# Antibody Fv replacements at the surface of NusG

The target was the transcription termination/antitermination protein NusG from a Planctomycetota bacterium.

Target sequence: MKWYFVRCQSGREDSIARNAMTRLKIAGLVDVVPQILVPFERVTDLKNGKKRTVNRKLYPGYLMIQADIDDEEDVRTHKVRGTLRQVNGMREFLGSRGEATALTESEVSAILSRMSDAEARPQVNIGMQKGDLVKIKSGAFDGFDGAVDEVNPDKGTVKVIVTIFGRPTPVELEYWEVEAV

Starting Fv, numbered sequentially along each chain: VH: DVQLQESGPSLVKPSQTLSLTCSVTGDSNSIGQRSWIRKFPGNRLEYMGFVLPSRHKEYNPSLKSRISITRDTSKNQYYLDLNSVTTEDTATYYCANLNNGYWGQGTLVTVSA VL: DIVLTQSPATLSVTPGNSVSLSCRASQSILNDLHWYQQKSHESPRLLIKYTNQLQSGIPSRFSGSGSGTDFTLSINSVETEDFGMYFCQQDWSSLSTFGGGTKLEIK

Here is the predicted structure of the unmutated complex.
């Protein structure tokens, strides 16, 4: 059983994967294609002043399919290909001359390990650095402008220097409480 | 946020190899496909090829015997090598990720004696 | 190779008027047609993906329509910042192709 990349429409990977598995189940092909995977990592990001965790695709526009399709002359291989062609937004297997080229075991292991690490230690993408100009969006300093003095990714916080009555005042905020100017 | 930046020579002699580097900075893990695209004088765009982190790659058939796209993950860089250039290879070269719409600033390469 | 033919090659318009730019594919590409803007000395900017999906940060005066082989980019009430080159791009095939472009210029 090997893994393959299949190209698909970018931005629709999750729905395409679900639709593909549904069609394969109806066609009785789950033993030939047991798994379709959308490689992702979890990223904590700022959206509209609020903290949120989102899945970010590692390979936008691609799915990983675990399948037993080595033999292009096998009737089951033809059935898998035919079933997948019916899925809106799905395109071709990556490969050469119409034959799919499997991922190596080391490539598969690296991708799966990276997904496992991301689940265990979610990355916080603060999207700011020292010196950036920001506007405070909540709390006692809502509407004030300031400059980022320090970024703490482990806590998901930023220290912002706000000038209040001519005095630079450090304020520690959650990263979603500020917006880049 | 991802930034792509081309670097390399601006002048190459005919028959030589054109070699360019794309440096990927910022959130380099947010892009999977790494491609090269060129714009000729007269505003014609040509997709040259791509490479994935899994080392899968495809090249435009019109360039197939002359082009190589490679990557170095430890440096967050990927490369274009175009062999045996002629004056017809004069173009602005971009590194890009079309799935997300990220483009470098472009670098003009002139092939001239 | 999938050939994308853009027309007109040049379109002159007075700011405030609306325009439509055409892209025709040599074979059906379903909705795998994308639109870019490129101004002088700038990199291409993605406006619309998959025929009609307006990208974040792109003004709502831009819209896309079409399917199969015939696609249109529409700009309602053109602003002075909209002048430049417009390209269509297809990724129905794994190796993309681009149209020849339409230059949008002030009348």
């Amino acid at each position: 059983m090997k893994w393959y990349f299949v190209r698909c429409q970018s931005g629709r990977e999750d729905s395409i994967a679900r639709n593909a598995m549904t069609r394969l189940k109806i066609a009785g092909l789950v033993d030939v294609v047991p798994q379709i995977l959308v490689p992702f990592e979890r990223v904590t990001d700022l959206k509209n002043g609020k903290k949120r965790t989102v899945n970010r695709k590692l390979y936008p526009g691609y799915l990983m399919i675990q399948a037993d399709i080595d033999d292009e002359e096998d009737v089951r291989t033809h059935k898998v290909r035919g079933t997948l062609r019916q899925v809106n937004g799905m395109r071709e297997f990556l490969g050469s001359r119409g034959e799919a080229t499997a991922l190596t075991e080391s490539e598969v292991s690296a991708i799966l390990s990276r997904m496992s690490d991301a689940e265990a230690r979610p990355q916080v993408n603060i999207g700011m650095q020292k010196g950036d100009l920001v506007k405070i969006k909540s709390g006692a300093f809502d509407g004030f402008d300031g400059a980022v003095d320090e970024v703490n990714p482990d806590k998901g916080t930023v220290k912002v220097i706000v000038t209040i009555f001519g005095r630079p005042t450090p304020v520690e905020l959650e990263y979603w409480e500020v917006e880049a100017v | 946020d991802v930034q792509l930046q081309e670097s390399g020579p601006s002048l190459v002699k005919p028959s030589q190899t054109l070699s360019l580097t794309c440096s990927v900075t910022g959130d380099s893990n947010s892009i999977g496909q790494r491609s090269w695209i060129r714009k000729f004088p007269g505003n014609r765009l040509e997709y040259m090829g791509f490479v994935l982190p899994s080392r899968h790659k495809e090249y435009n058939p019109s360039l197939k015997s002359r082009i190589s796209i490679t990557r170095d993950t430890s440096k967050n860089q990927y490369y274009l090598d175009l062999n045996s250039v002629t004056t017809e290879d004069t173009a602005t070269y971009y590194c890009a990720n079309l799935n997300n719409g990220y483009w470098g600033q472009g670098t003009l390469v002139t092939v001239s004696a | 190779d999938i050939v994308l033919t853009q027309s007109p090659a040049t379109l002159s318009v007075t700011p405030g008027n609306s325009v439509s730019l055409s892209c025709r594919a040599s074979q059906s590409i379903l909705n795998d047609l994308h639109w870019y803007q490129q101004k002088s000395h700038e990199s291409p900017r993605l406006l619309i993906k998959y025929t009609n999906q307006l990208q974040s940060g792109i003004p709502s005066r831009f819209s896309g329509s079409g399917s199969g082989t015939d696609f249109t980019l529409s700009i309602n009430s053109v602003e002075t910042e909209d002048f430049g080159m417009y390209f269509c791009q297809q990724d129905w095939s794994s190796l993309s192709t681009f149209g020849g472009g339409t230059k949008l210029e002030i009348k």

All structures and binding effects described here are computed predictions, not measurements, and may be mistaken.

## Round 1: heavy-chain Q33->W

Replacing heavy-chain Q33 with tryptophan made predicted binding much weaker than in the starting design, the first template. This CDR-H1 glutamine had hydrogen-bonded to target Y62. The variant could not be placed reliably, but a rigid indole may have been too bulky for the site. The template was kept.

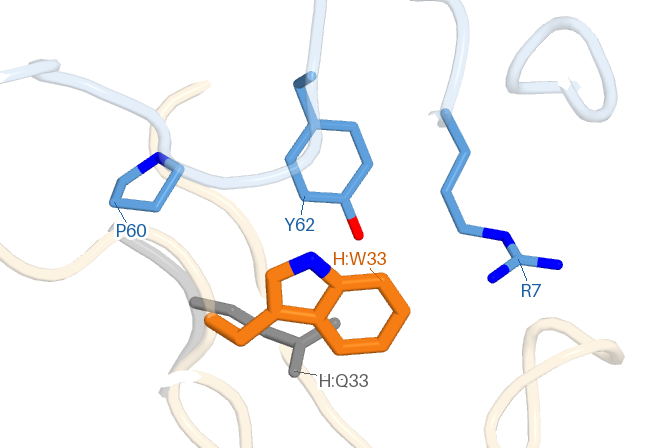
Heavy-chain Q33->W overlaid on the template pose near target R7, P60 and Y62, with the old side chain gray, the new one orange and target residues blue. The close-ups each come from a single predicted structure, whose polar contacts are dashed; some don't hold up in repeat predictions, and the text doesn't count them.

## Round 2: light-chain D32->N and Y50->F

Light-chain D32->N and Y50->F together had a strongly negative predicted effect. D32 in CDR-L1 had formed a salt bridge with target R91 and a hydrogen bond with target Q9. Y50 in CDR-L2 had rested against that glutamine and hydrogen-bonded to the backbone of target S10. The rejected pair removed a charge and a hydroxyl, and with the variant's binding mode uncertain, either loss could have been responsible.

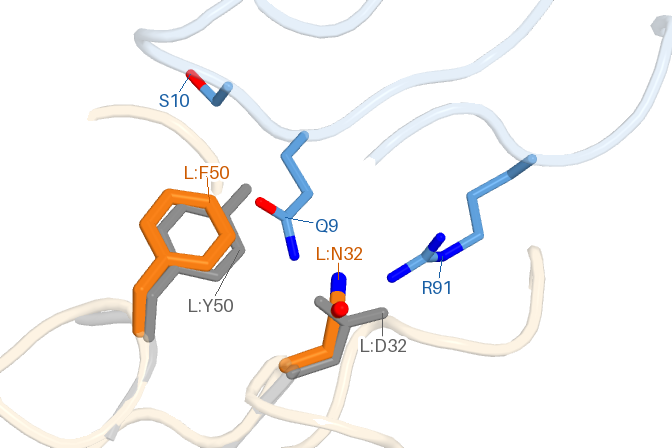
Light-chain D32->N and Y50->F overlaid on the template pose near target Q9, S10 and R91.

## Round 3: heavy-chain S54->Y and H56->M, light-chain S94->Y

With heavy-chain S54->Y and H56->M and light-chain S94->Y, the design scored far below the template and was dropped. The original residues had lain against target F5, L94 and R7, respectively. No dependable complex emerged, although two tyrosines in place of small serines could have crowded the interface.

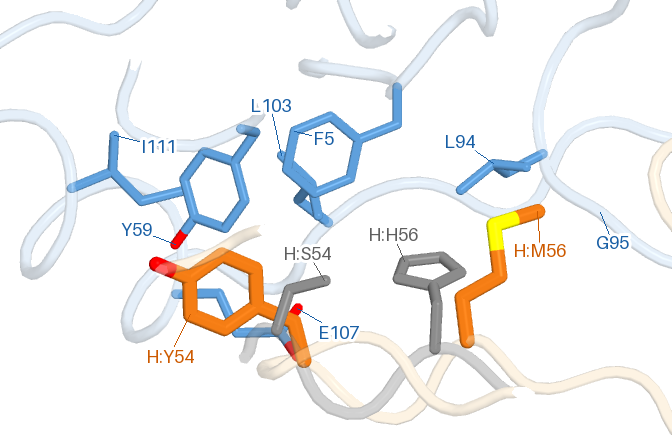
Heavy-chain S54->Y and H56->M overlaid on the template pose near target F5, L94, L103 and E107.

## Round 4: heavy-chain L52->T and N100->F

The heavy-chain pair L52->T and N100->F was predicted to destabilize the complex severely. L52 in CDR-H2 had pressed against target Y62, while N100 in CDR-H3 only grazed target P60. Threonine offered less hydrophobic surface and phenylalanine demanded more room, but the unresolved binding mode left the cause open. Neither was retained.

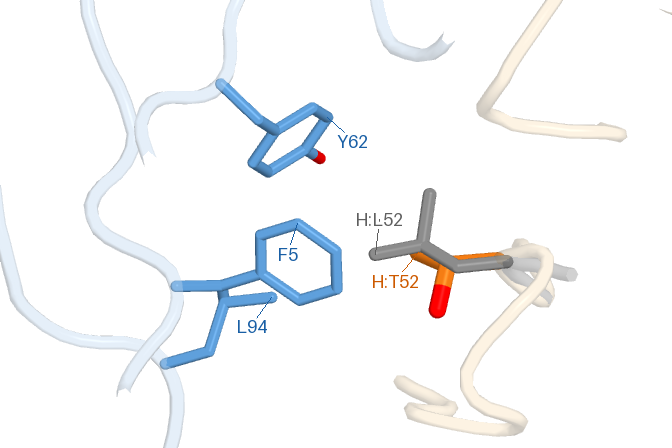
Heavy-chain L52->T overlaid on the template pose near target F5, Y62 and L94.

## Round 5: heavy-chain L52->Y, light-chain W92->Y and S93->K

Combining heavy-chain L52->Y with light-chain W92->Y and S93->K made the modelled interface deteriorate sharply. In CDR-L3, W92 had leaned on target R91 and hydrogen-bonded through its backbone to target R7, which S93 merely brushed. The discarded variant had no trustworthy placement. Altered packing at target Y62 or R91 and an added positive charge near arginines were all possible causes.

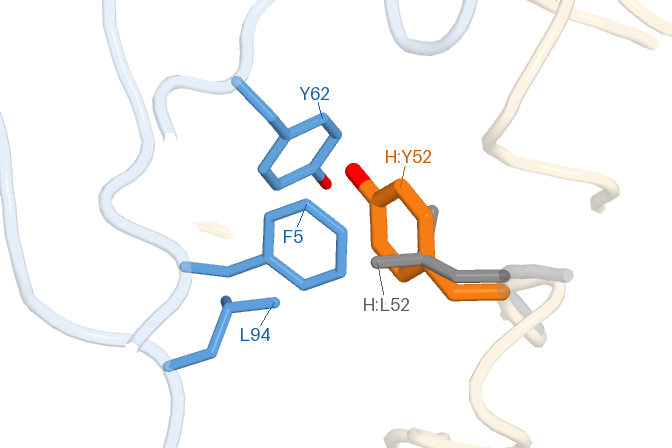
Heavy-chain L52->Y overlaid on the template pose near target F5, Y62 and L94.

## Round 6: light-chain D91->Q and S94->N

Predicted binding was weaker after light-chain D91->Q and S94->N. Both original CDR-L3 residues had met target R7, D91 through a backbone hydrogen bond and S94 through packing. Glutamine could in principle make the same backbone bond, so the old contacts did not readily explain the result, and the new ones were uncertain. The template stood.

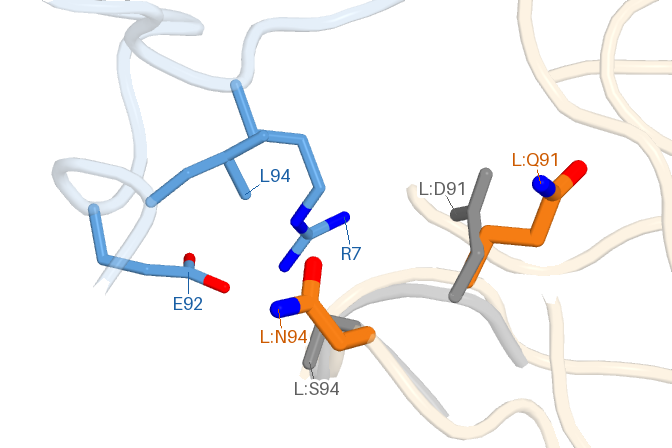
Light-chain D91->Q and S94->N overlaid on the template pose near target R7, E92 and L94.

## Round 7: heavy-chain L52->K and R55->K

Heavy-chain L52->K and R55->K scored far below the template and were set aside. R55 had made only glancing contact with target E107, and lysine preserved its charge. Putting a charge in place of the leucine beside target Y62 seemed the more disruptive change, though no reliable structure supported this inference.

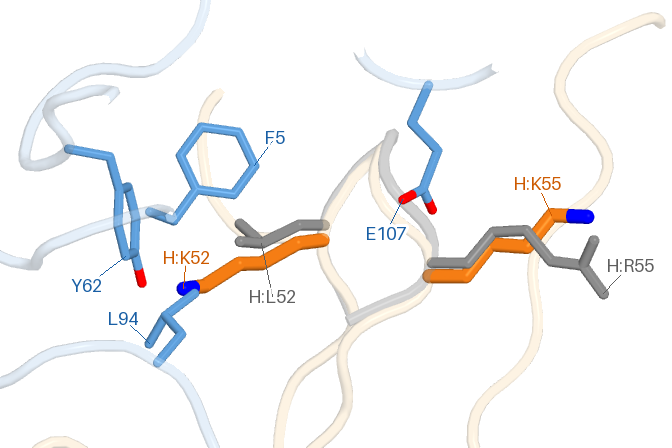
Heavy-chain L52->K and R55->K overlaid on the template pose near target F5, Y62, L94 and E107.

## Round 8: light-chain S93->E

Light-chain S93->E left predicted binding essentially unchanged. Like the serine, the glutamate only skimmed target R7, and it added a faint contact with target E92. No salt bridge formed, suggesting that this position was too peripheral to exploit the nearby arginine. Serine stayed in the template.

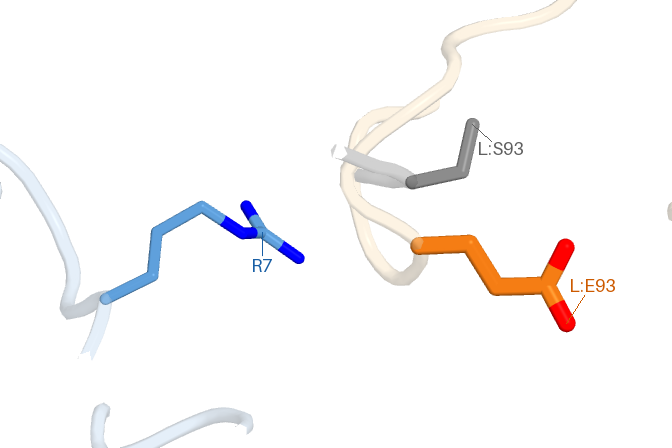
Light-chain S93->E beside target R7.

## Round 9: light-chain L30->D

The predicted effect of light-chain L30->D was strongly positive. The CDR-L1 leucine had made no persistent target contact, whereas aspartate formed a salt bridge with target R91, already the partner of light-chain D32. This second carboxylate probably accounted for much of the gain. Elsewhere, an unfavorable approach between heavy-chain D27 and target E41 disappeared. The variant became the template.

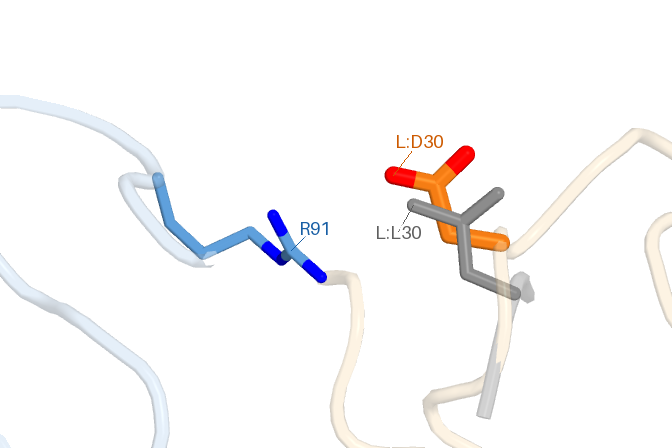
Light-chain L30->D beside target R91.

## Round 10: heavy-chain I31->Y, light-chain S93->R

The modelled interface improved with heavy-chain I31->Y and light-chain S93->R. The CDR-H1 isoleucine had scarcely reached target P60, but tyrosine settled against target L58 and R114 and hydrogen-bonded to the latter, a role suited to a ring bearing a hydroxyl. Light-chain R93 remained marginal near target R7 and E92, although neighboring S94 gained hydrogen bonds to that glutamate. Either replacement could have contributed, and both were carried forward.

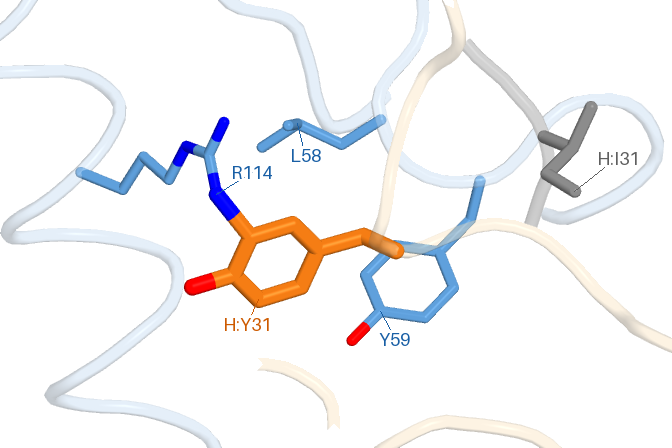
Heavy-chain I31->Y near target L58, Y59 and R114, with the old binder overlaid on the new pose.

## Round 11: heavy-chain S28->P, P53->T and R55->T

Heavy-chain S28->P, P53->T and R55->T were together predicted to stabilize the complex. Proline at 28 in CDR-H1 nestled against target R56, where serine had lacked a lasting contact. In CDR-H2, T53 exchanged proline's packing on target Y59 for packing on F5 and a hydrogen bond to E107. T55 also hydrogen-bonded to target E107, but gave up the contacts that arginine had by then made with target T101, A102 and T104.

Heavy-chain F50 gained contact with target L94, while heavy-chain D27 lost its salt bridge to target R56 and heavy-chain S54 its packing on target E107. Two short hydroxyl donors plausibly suited the glutamate, though no replacement was tested alone. All three entered the template.

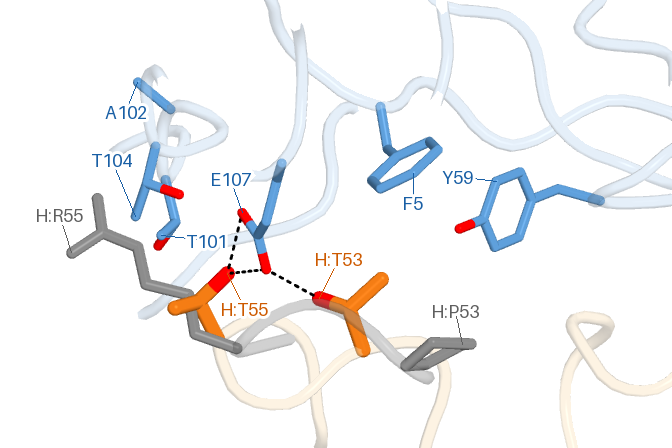
Heavy-chain P53->T and R55->T near target F5, Y59, T101, A102, T104 and E107.

## Round 12: heavy-chain L52->K

On its own, heavy-chain L52->K made predicted binding much weaker. The leucine now sat against target F5, Y59 and Y62, and the rejected lysine variant could not be positioned with confidence. This aromatic cluster probably disfavored a charge. The threonine and tyrosine variants, although confounded by other replacements, were also consistent with a need for a medium-sized hydrophobic group.

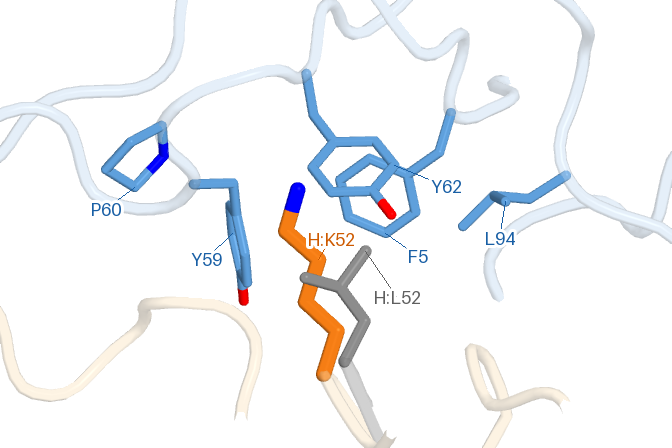
Heavy-chain L52->K overlaid on the template pose near target F5, Y59, P60, Y62 and L94.

## Round 13: heavy-chain P28->E

Heavy-chain P28->E scored about level with the template. Proline's packing against target R56 gave way to a slight touch, with no salt bridge despite the opposite charges. That packing therefore seemed to contribute little, but proline was retained.

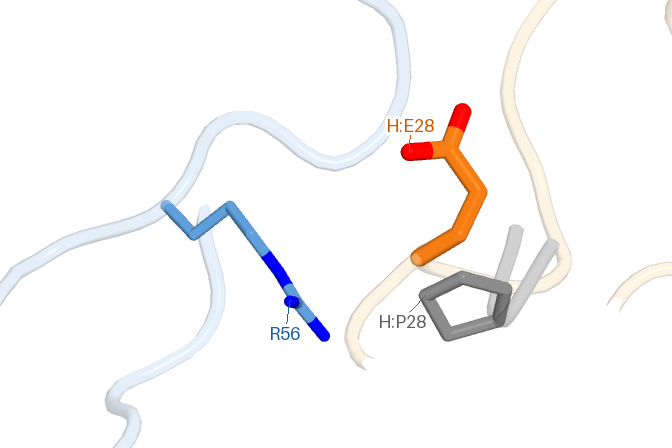
Heavy-chain P28->E beside target R56.

## Round 14: heavy-chain Q33->N, light-chain W92->F

For heavy-chain Q33->N with light-chain W92->F, the predicted effect was negative. Asparagine kept the hydrogen bond to target Y62 but lost glutamine's packing against it. Phenylalanine preserved tryptophan's contacts with target R7 and R91. Elsewhere, heavy-chain Y31 lost its hydrogen bond to target R114, and heavy-chain F50 its contact with target L94. Either smaller side chain may have loosened the fit, and neither was adopted.

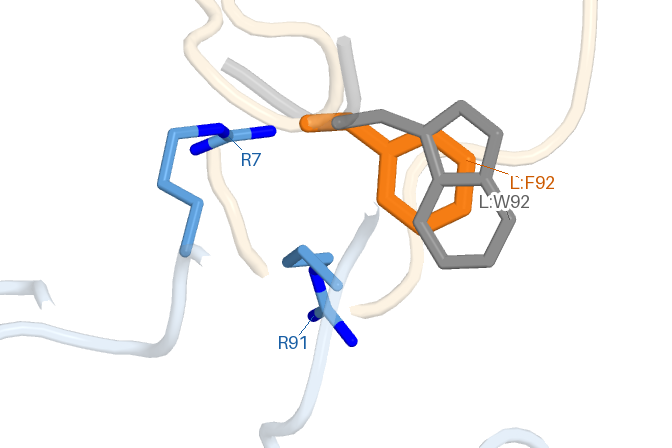
Light-chain W92->F near target R7 and R91.

## The resulting design

The round 11 template was the best overall, with a confidently modelled interface and much stronger predicted binding than the start. It carried heavy-chain S28->P, I31->Y, P53->T and R55->T, and light-chain L30->D and S93->R.

Final sequences: VH: DVQLQESGPSLVKPSQTLSLTCSVTGDPNSYGQRSWIRKFPGNRLEYMGFVLTSTHKEYNPSLKSRISITRDTSKNQYYLDLNSVTTEDTATYYCANLNNGYWGQGTLVTVSA VL: DIVLTQSPATLSVTPGNSVSLSCRASQSIDNDLHWYQQKSHESPRLLIKYTNQLQSGIPSRFSGSGSGTDFTLSINSVETEDFGMYFCQQDWRSLSTFGGGTKLEIK

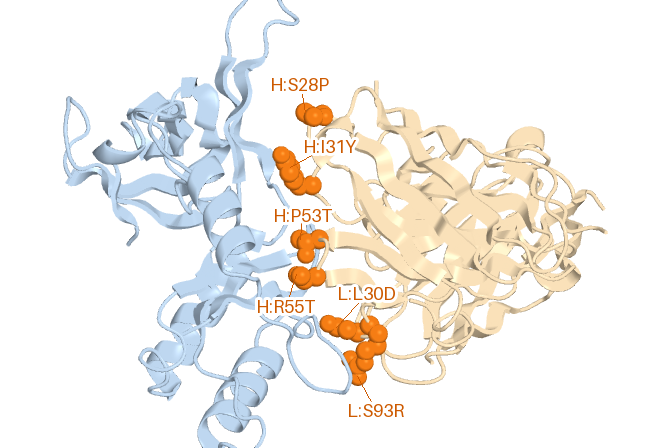
The whole final complex, with the target pale blue, the binder pale orange and side chains that differ from the start as orange spheres.

## What the predictions favored against NusG

The predictions most clearly favored an aspartate at light-chain 30, joining D32 at target R91, and a leucine at heavy-chain 52, against target F5, Y59 and Y62. At heavy-chain 33, glutamine supplied both reach and hydrogen bonding to target Y62.

Evidence from combined replacements supported tyrosine at heavy-chain 31 for target L58 and R114, and threonines at heavy-chain 53 and 55 for target E107. It also favored keeping light-chain Y50 beside target Q9 and S10, and light-chain D91, W92 and S94 around target R7.

The predictions argued against lysine in the aromatic cluster and tryptophan at heavy-chain 33, and less directly against stripping polar groups from light-chain 32 and 50. Glutamates at heavy-chain 28 and light-chain 93 brought no predicted gain: a negative charge near a target arginine appeared useful only where it formed a salt bridge.